Engineer: The target is cytochrome b5 from Schizophora flies, with this sequence: MSKEISLATVKEHNKPNDLWLIIDNRVYDVTKFLLEHPGGEDSLLEVAGRDGTKEFNDVGHSSEAREILKKFYIGDLAAEDIAKKKGPISATPTEANQETAAAPKQCCILH

The starting design is an 85-residue minibinder: SRRRMIRMAKRLLDYIDRFLKRPSKRLIRKIRRTMRRMYRRAKVKKLRRMLRRISRRLKKDPYSPKILKELRRQIDAYLLFMVPN

This is the structural model for those sequences.
């Protein structure tokens, strides 16, 4: 069973010595990786503690890079926070309620 | 800009992958030229240090698959956390 991590918790980890980020609704602790690798610190701080999926995908990473990333996985973004992202695209004008949470199993159960 | 660095880094990865599949002097020259262009534009000291270190090793062993695989790994790692602006 994967650990669910709230967006609020992820946001607290936004420092060079304590840096988490979200990619494809998965949470990664990349603090140790920064210590070992060149040149990414300033860039990563721009997405630290938040969803960086778009920025990550804009680069177009190799499968080898994605395998490296998997080593730093620590959990999934909470289903509640995932639903907020998808709700605004539906026909509902507001996502203030979480009626989409009535079907939360798609993202959390499968992966 | 970071986008320019990203494009150069991805080009470097392509040249390395092509070299590891089919070695050639032409690809080594392209790899080293791209490393120099990245070095000149790099604003991050850690990246410049890595490029210089590997460039020196390639001078001593120009066609080493081991050195090029290390370069590939370092460039993949560099790209992993680049945020285009």
């Amino acid at each position: 069973m994967s650990k669910e991590i709230s967006l609020a918790t992820v946001k607290e980890h936004n420092k060079p010595n304590d840096l988490w980020l979200i990619i494809d609704n998965r949470v990664y602790d990349v603090t140790k990786f920064l210590l070992e690798h060149p040149g990414g610190e300033d860039s990563l701080l721009e997405v630290a503690g938040r969803d960086g999926t778009k920025e990550f995908n804009d680069v177009g990473h190799s499968s080898e890079a994605r395998e490296i990333l998997k080593k730093f996985y620590i959990g999934d973004l909470a289903a509640e926070d995932i639903a907020k992202k998808k709700g605004p695209i539906s026909a509902t004008p507001t996502e203030a309620n979480q009626e989409t949470a009535a079907a939360p199993k798609q993202c959390c159960i499968l992966h | 800009s970071r986008r320019r660095m990203i494009r150069m880094a991805k080009r470097l990865l392509d040249y390395i992958d092509r070299f590891l599949k089919r070695p050639s002097k032409r690809l080594i020259r392209k790899i080293r030229r791209t490393m120099r262009r990245m070095y000149r534009r790099a604003k991050v000291k850690k990246l410049r240090r890595m490029l210089r270190r590997i460039s020196r090793r390639l001078k001593k062993d120009p066609y080493s698959p081991k050195i090029l695989k290390e370069l590939r790994r370092q460039i993949d790692a560099y790209l992993l956390f680049m945020v285009p602006n």

How does it sit on the target?

Analyst: Every structure here, and every gain or loss I describe, is a computed estimate rather than a measurement. The binder's fourth helix and the loop after it lie against a largely hydrophobic site. Binder L80 rests on target F33, F56, A65, I68 and L69, and binder F81 on target L21, V30, F33 and L44. Around the edge, binder R2 and R72 form salt bridges with target E46 and E64, while binder V44 and K46 touch the target loop at G39 and P38.

Engineer: What does L79Q do, at the end of the binder's fourth helix?

Analyst: It is predicted to be very harmful. Leucine lies against target V59, and its backbone hydrogen-bonds to target H61. With glutamine, the model cannot place the binder with confidence. A polar amide is probably a poor substitute for leucine beside a hydrophobic valine.

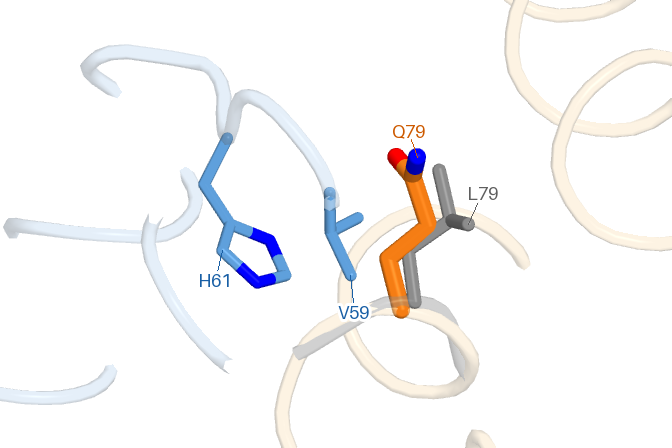
L79Q, laid onto the earlier design's pose, is shown by target V59 and H61, with the old side chain gray, the new one orange and target residues blue. In every panel, a dashed line is a polar contact in that particular model; a bond that most other predictions lack is treated as absent in the text.

Engineer: And M82A, in the binder's terminal loop?

Analyst: The modelled interaction gets much weaker. Methionine only grazes target S43 and V59, yet the alanine mutant has no reliable pose. Such light contacts don't explain the loss, though methionine may help shape the loop.

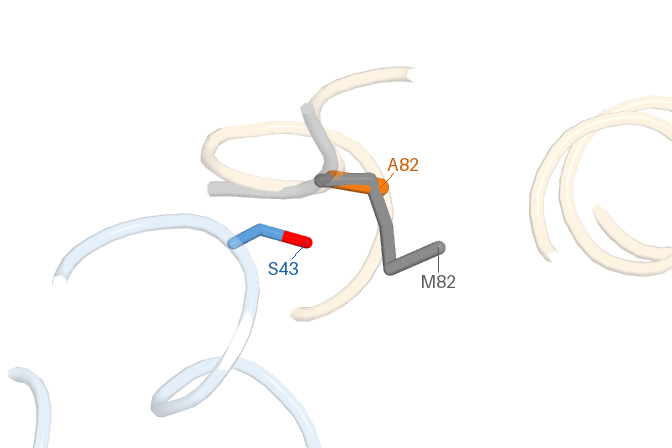
M82A is shown beside target S43.

Engineer: Next door, how does V83L fare?

Analyst: It is predicted to diminish binding. Valine nestles against target S43, V47 and E55, with a backbone hydrogen bond to S43. Leucine leaves the binder's placement uncertain. Both are hydrophobic, so I suspect shape: leucine is longer and branches farther from the backbone.

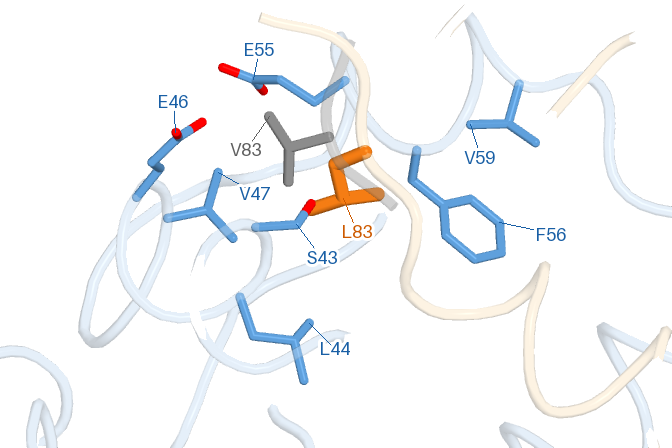
V83L is shown among target residues including S43, V47 and E55.

Engineer: What about L79Y?

Analyst: That mutant is predicted to be strongly harmful. Leucine's contacts with target V59 and H61 give way to a complex with no dependable arrangement. Tyrosine offers plenty of nonpolar surface, but its flat ring may fit less well than leucine's branched tip.

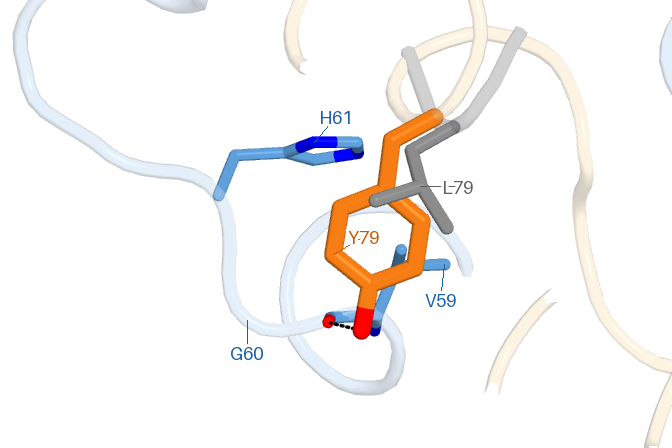
L79Y is shown with target V59, G60 and H61.

Engineer: What happens with K46R, in the binder's third helix?

Analyst: It is predicted to boost binding. Lysine simply leans on target P38, whereas arginine hydrogen-bonds to the backbone of target L34 and H37. Its guanidinium group can donate to several carbonyls at once, which probably suits this stretch where a helix runs into a loop. Binder A77 and Y78 also gain backbone hydrogen bonds to target H37, and A77 now touches P38. The K46R mutant becomes the running best.

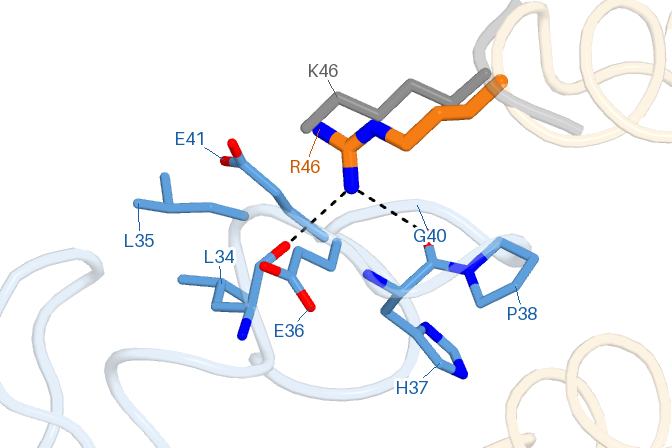
K46R is shown with target residues including L34, H37, P38 and E41.

Engineer: On that background, what does L80D do?

Analyst: The modelled interaction becomes far weaker. In the running best, this leucine sits among target F56, A65, I68 and L69. The aspartate mutant has no trustworthy pose. A short, charged side chain would cover less of that greasy surface and be costly to pull out of water, which likely accounts for the loss.

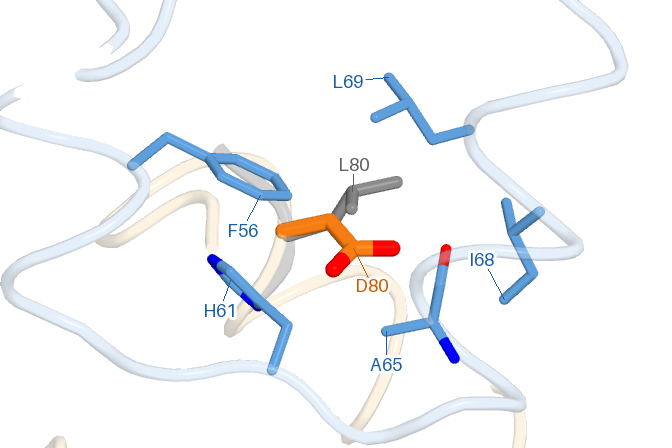
L80D, laid onto the earlier design's pose, is shown with target F56, H61, A65, I68 and L69.

Engineer: How about A77K, in the fourth helix?

Analyst: It is predicted to be very helpful. Like alanine, lysine touches target F33 and P38 and makes a backbone hydrogen bond to H37. Binder L80 even loses its contact with target L69, so the contacts don't explain the gain. Possibly lysine's long carbon chain covers the same partners more fully while its charge stays in water. The running best is now K46R/A77K.

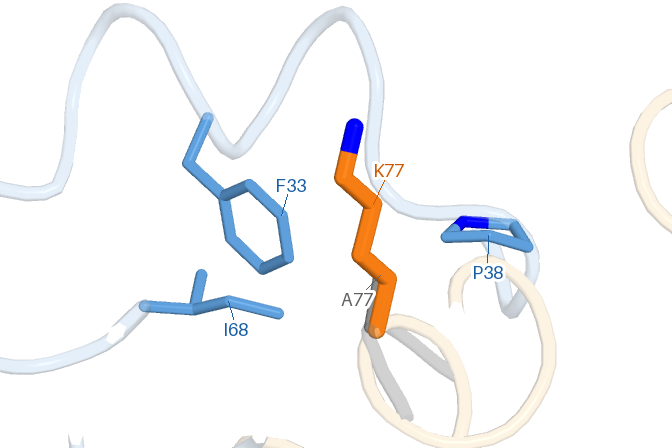
A77K is shown with target F33, P38 and I68.

Engineer: And P84M, near the binder's C terminus?

Analyst: It is predicted to diminish binding sharply. Proline lies against target E55, D58 and V59, and with methionine the model finds no convincing placement. Proline's ring restricts the backbone, so a flexible replacement may let the tail come loose.

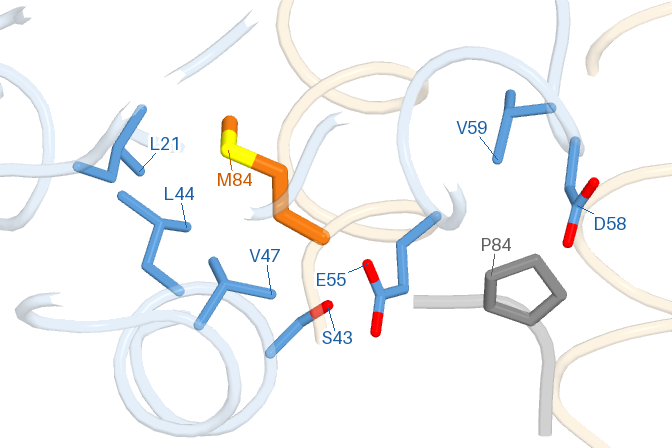
P84M, laid onto the earlier design's pose, is shown with target residues including E55, D58 and V59.

Engineer: Over in the binder's first helix, what comes of K10G?

Analyst: The modelled interaction gets considerably weaker. Lysine hydrogen-bonds to the backbone of target V59, while glycine keeps no lasting contact with the target. Glycine also tends to destabilize helices, so the lost bond and a looser helix could both contribute.

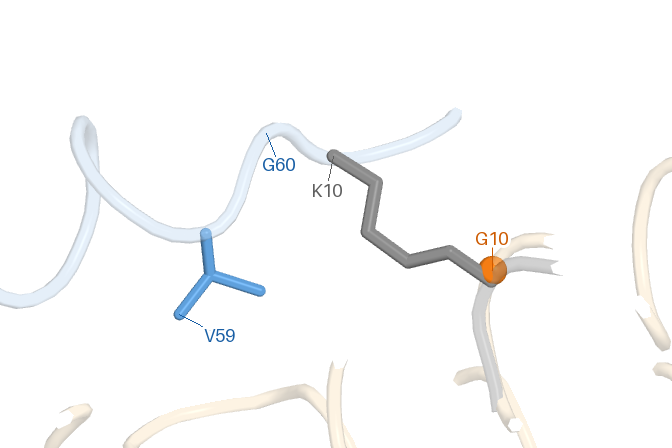
K10G is shown near target V59 and G60.

Engineer: What does L47F do, in the third helix?

Analyst: This edit is predicted to be harmful. Leucine's backbone hydrogen-bonds to the backbone of target P38, and phenylalanine rests against P38 instead. Binder V44 picks up target G40, but binder R46 loses its bond to the target L34 backbone, and binder M82 loses touch with target H37. The ring may nudge its neighbours out of position, costing more than the new packing returns.

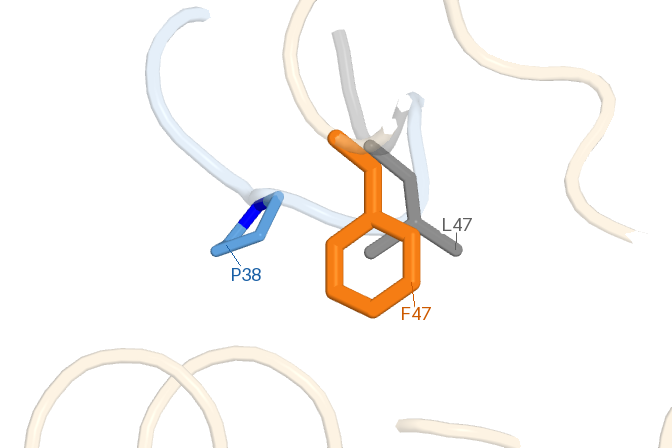
L47F is shown beside target P38.

Engineer: How does L79W come out?

Analyst: It is predicted to diminish binding greatly. Leucine still contacts target V59 in the running best, but the tryptophan mutant cannot be positioned reliably. With glutamine and tyrosine also faring badly, I infer that this spot prefers a moderately sized aliphatic side chain.

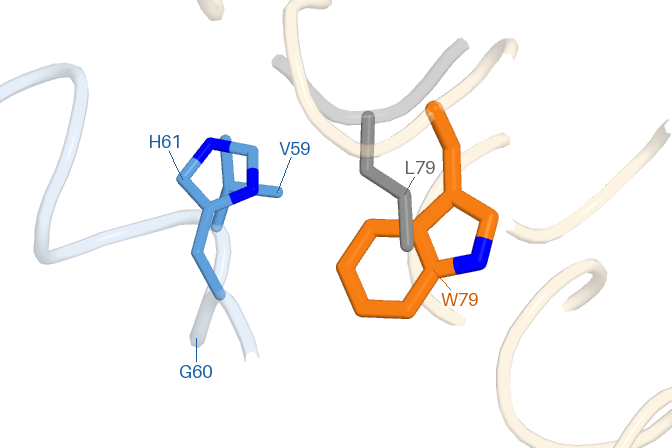
L79W is shown with target V59, G60 and H61.

Engineer: And D76F, in the same helix?

Analyst: The modelled interaction is much weaker. Aspartate hydrogen-bonds to target S62 and touches A65, although it also sits near the like charge of target E64. Phenylalanine leaves no well-defined complex. It would remove that repulsion, but it cannot make the side-chain hydrogen bond and is far bulkier, and those costs appear to dominate.

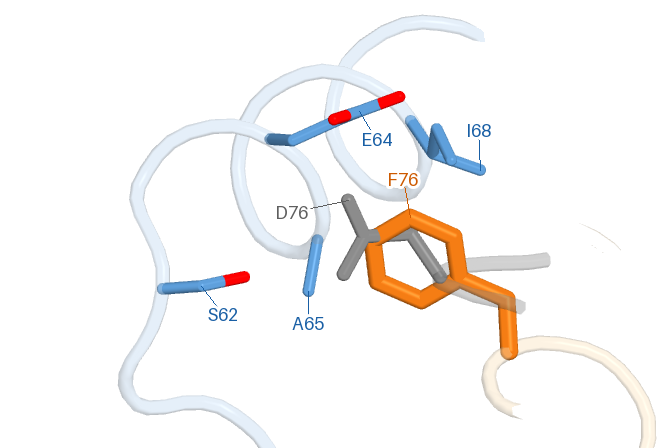
D76F is shown with target S62, E64, A65 and I68.

Engineer: About a turn earlier, what does R73H do?

Analyst: It is predicted to be helpful. Arginine has no persistent partner on the target, whereas histidine settles against target I68. A compact ring plausibly covers that hydrophobic side chain better than a long, mobile, charged one. This edit is kept, making the running best K46R/R73H/A77K.

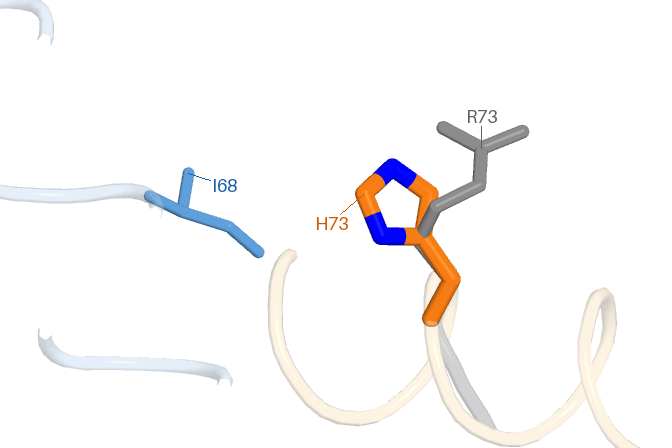
R73H is shown beside target I68.

Engineer: What about P84R?

Analyst: A large drop in binding is predicted. Proline touches target V59 in the running best, and arginine leaves the pose unresolved. The acidic target residues nearby evidently aren't enough to make a positive charge worthwhile. As with methionine, losing proline's compact, rigid ring is a plausible cause.

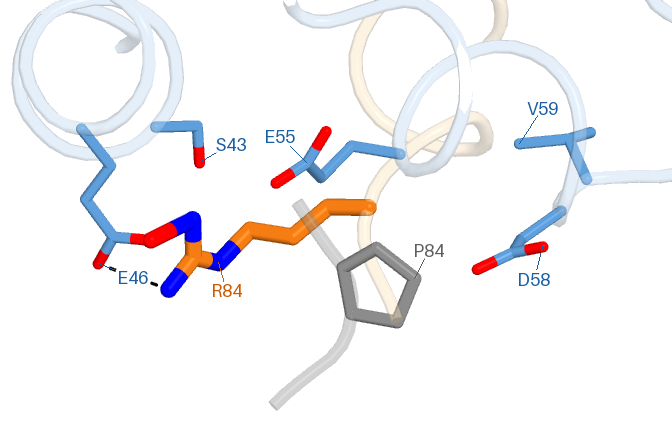
P84R is shown with target S43, E46, E55, D58 and V59.

Engineer: How does K77F fare?

Analyst: It is predicted to be highly harmful. Phenylalanine keeps target F33 and packs against H37 and I68, but gives up lysine's contact with P38 and the backbone hydrogen bond to H37. Binder R46 gains packing on target H37, and binder V83 on target S43 and L44. However, R46 loses its bonds to the target L34 and L35 backbone, and binder V44 leaves target G39. The ring seems to shift the binder along this loop, where slimmer alanine and lysine both fit.

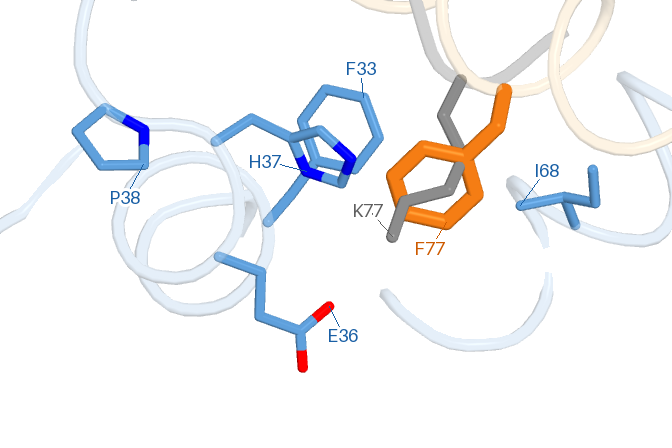
K77F is shown with target F33, E36, H37, P38 and I68.

Engineer: What if position 46 goes back, with R46K?

Analyst: The modelled interaction gets weaker. Arginine by now hydrogen-bonds to the backbone of target L34, L35 and H37, touches P38 and forms a salt bridge with E41. Lysine retains only the L35 bond and the P38 contact. Both are positive, so this result and the earlier K46R point to arginine's reach and hydrogen-bonding geometry as the advantage.

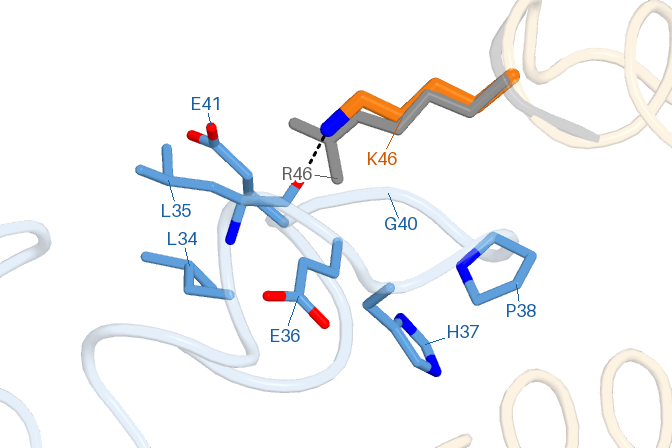
R46K is shown with target residues including L34, L35, H37, P38 and E41.

Engineer: And Y78H, in the fourth helix?

Analyst: It is predicted to diminish binding substantially. Tyrosine lies over target P38 and G39, with a backbone hydrogen bond to H37. Histidine holds no stable target contact. Binder K10 gains packing on target V59, and binder R46 and K77 on target H37, but R46 loses its bonds to target L34 and L35, and binder V44 parts from target G39. The smaller, more polar ring probably cannot support the binder against this loop as tyrosine does.

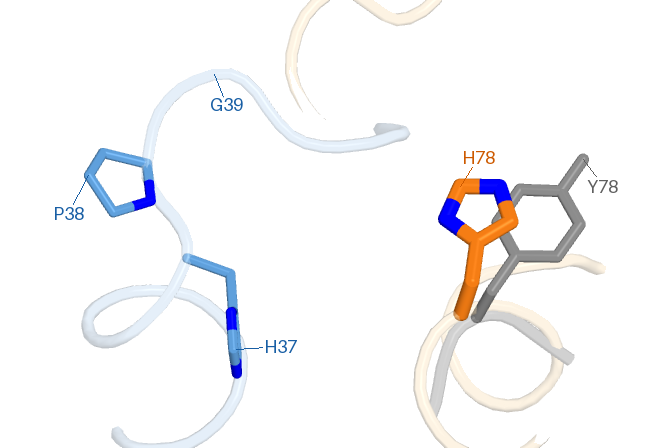
Y78H is shown with target H37, P38 and G39.

Engineer: What does L79Y do on the current running best?

Analyst: Again the modelled interaction gets much weaker. This time there is a pose to read: tyrosine keeps leucine's contact with target V59 and adds H61. Binder L80 gains a backbone hydrogen bond to target H61 and contact with L69, and binder K77 packs against target H37. But binder R46 loses its bonds to target L34 and H37 and its salt bridge with E41. Accommodating the ring may draw the binder toward one side of the site at the other's expense.

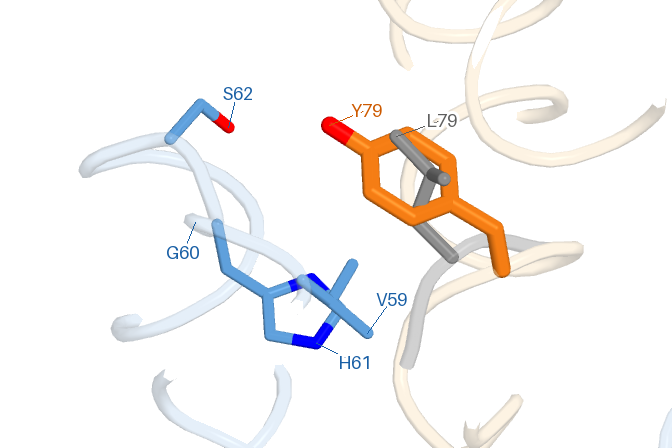
L79Y is shown with target V59, G60, H61 and S62.

Engineer: So which design is best overall?

Analyst: K46R/R73H/A77K, which has a confidently modelled interface and is predicted to bind much more strongly than the start. Its sequence is: SRRRMIRMAKRLLDYIDRFLKRPSKRLIRKIRRTMRRMYRRAKVKRLRRMLRRISRRLKKDPYSPKILKELRHQIDKYLLFMVPN

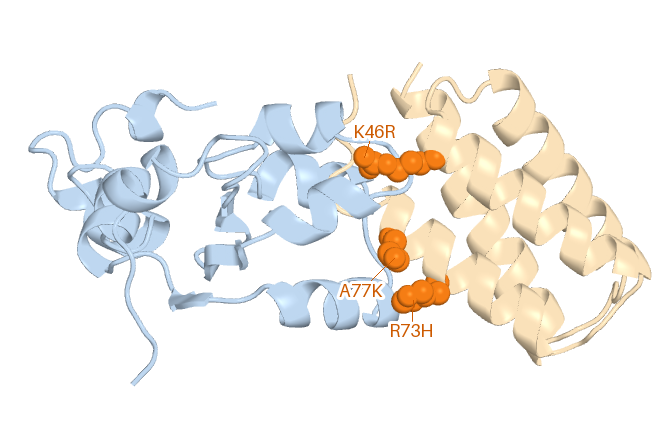
The whole final complex is shown with the target pale blue, the binder pale orange and the side chains changed by K46R/R73H/A77K as orange spheres.

Engineer: What does this target want from a binder?

Analyst: The predictions favor a hydrophobic centre with carefully placed polar groups around it. Binder L80 and F81 fill the patch around target F33, although F81 is never varied. Leucine is preferred at binder position 79, against target V59, and the tail does best with M82, V83 and P84.

Along target L34 to E41, they favor arginine at binder position 46 for backbone hydrogen bonds and a salt bridge, leucine at 47, slender lysine at 77 and tyrosine at 78. Elsewhere, they favor binder H73 against target I68, and hydrogen bonds from binder D76 to target S62 and from binder K10 to the target V59 backbone.

They disfavor a negative charge at binder position 80, glutamine at 79, aromatic rings at 47, 76, 77 or 79, and trimming the side chains at 10, 78 or 82. Above all, they warn against trading away hydrogen bonds for extra packing, especially those around the target's H37 loop.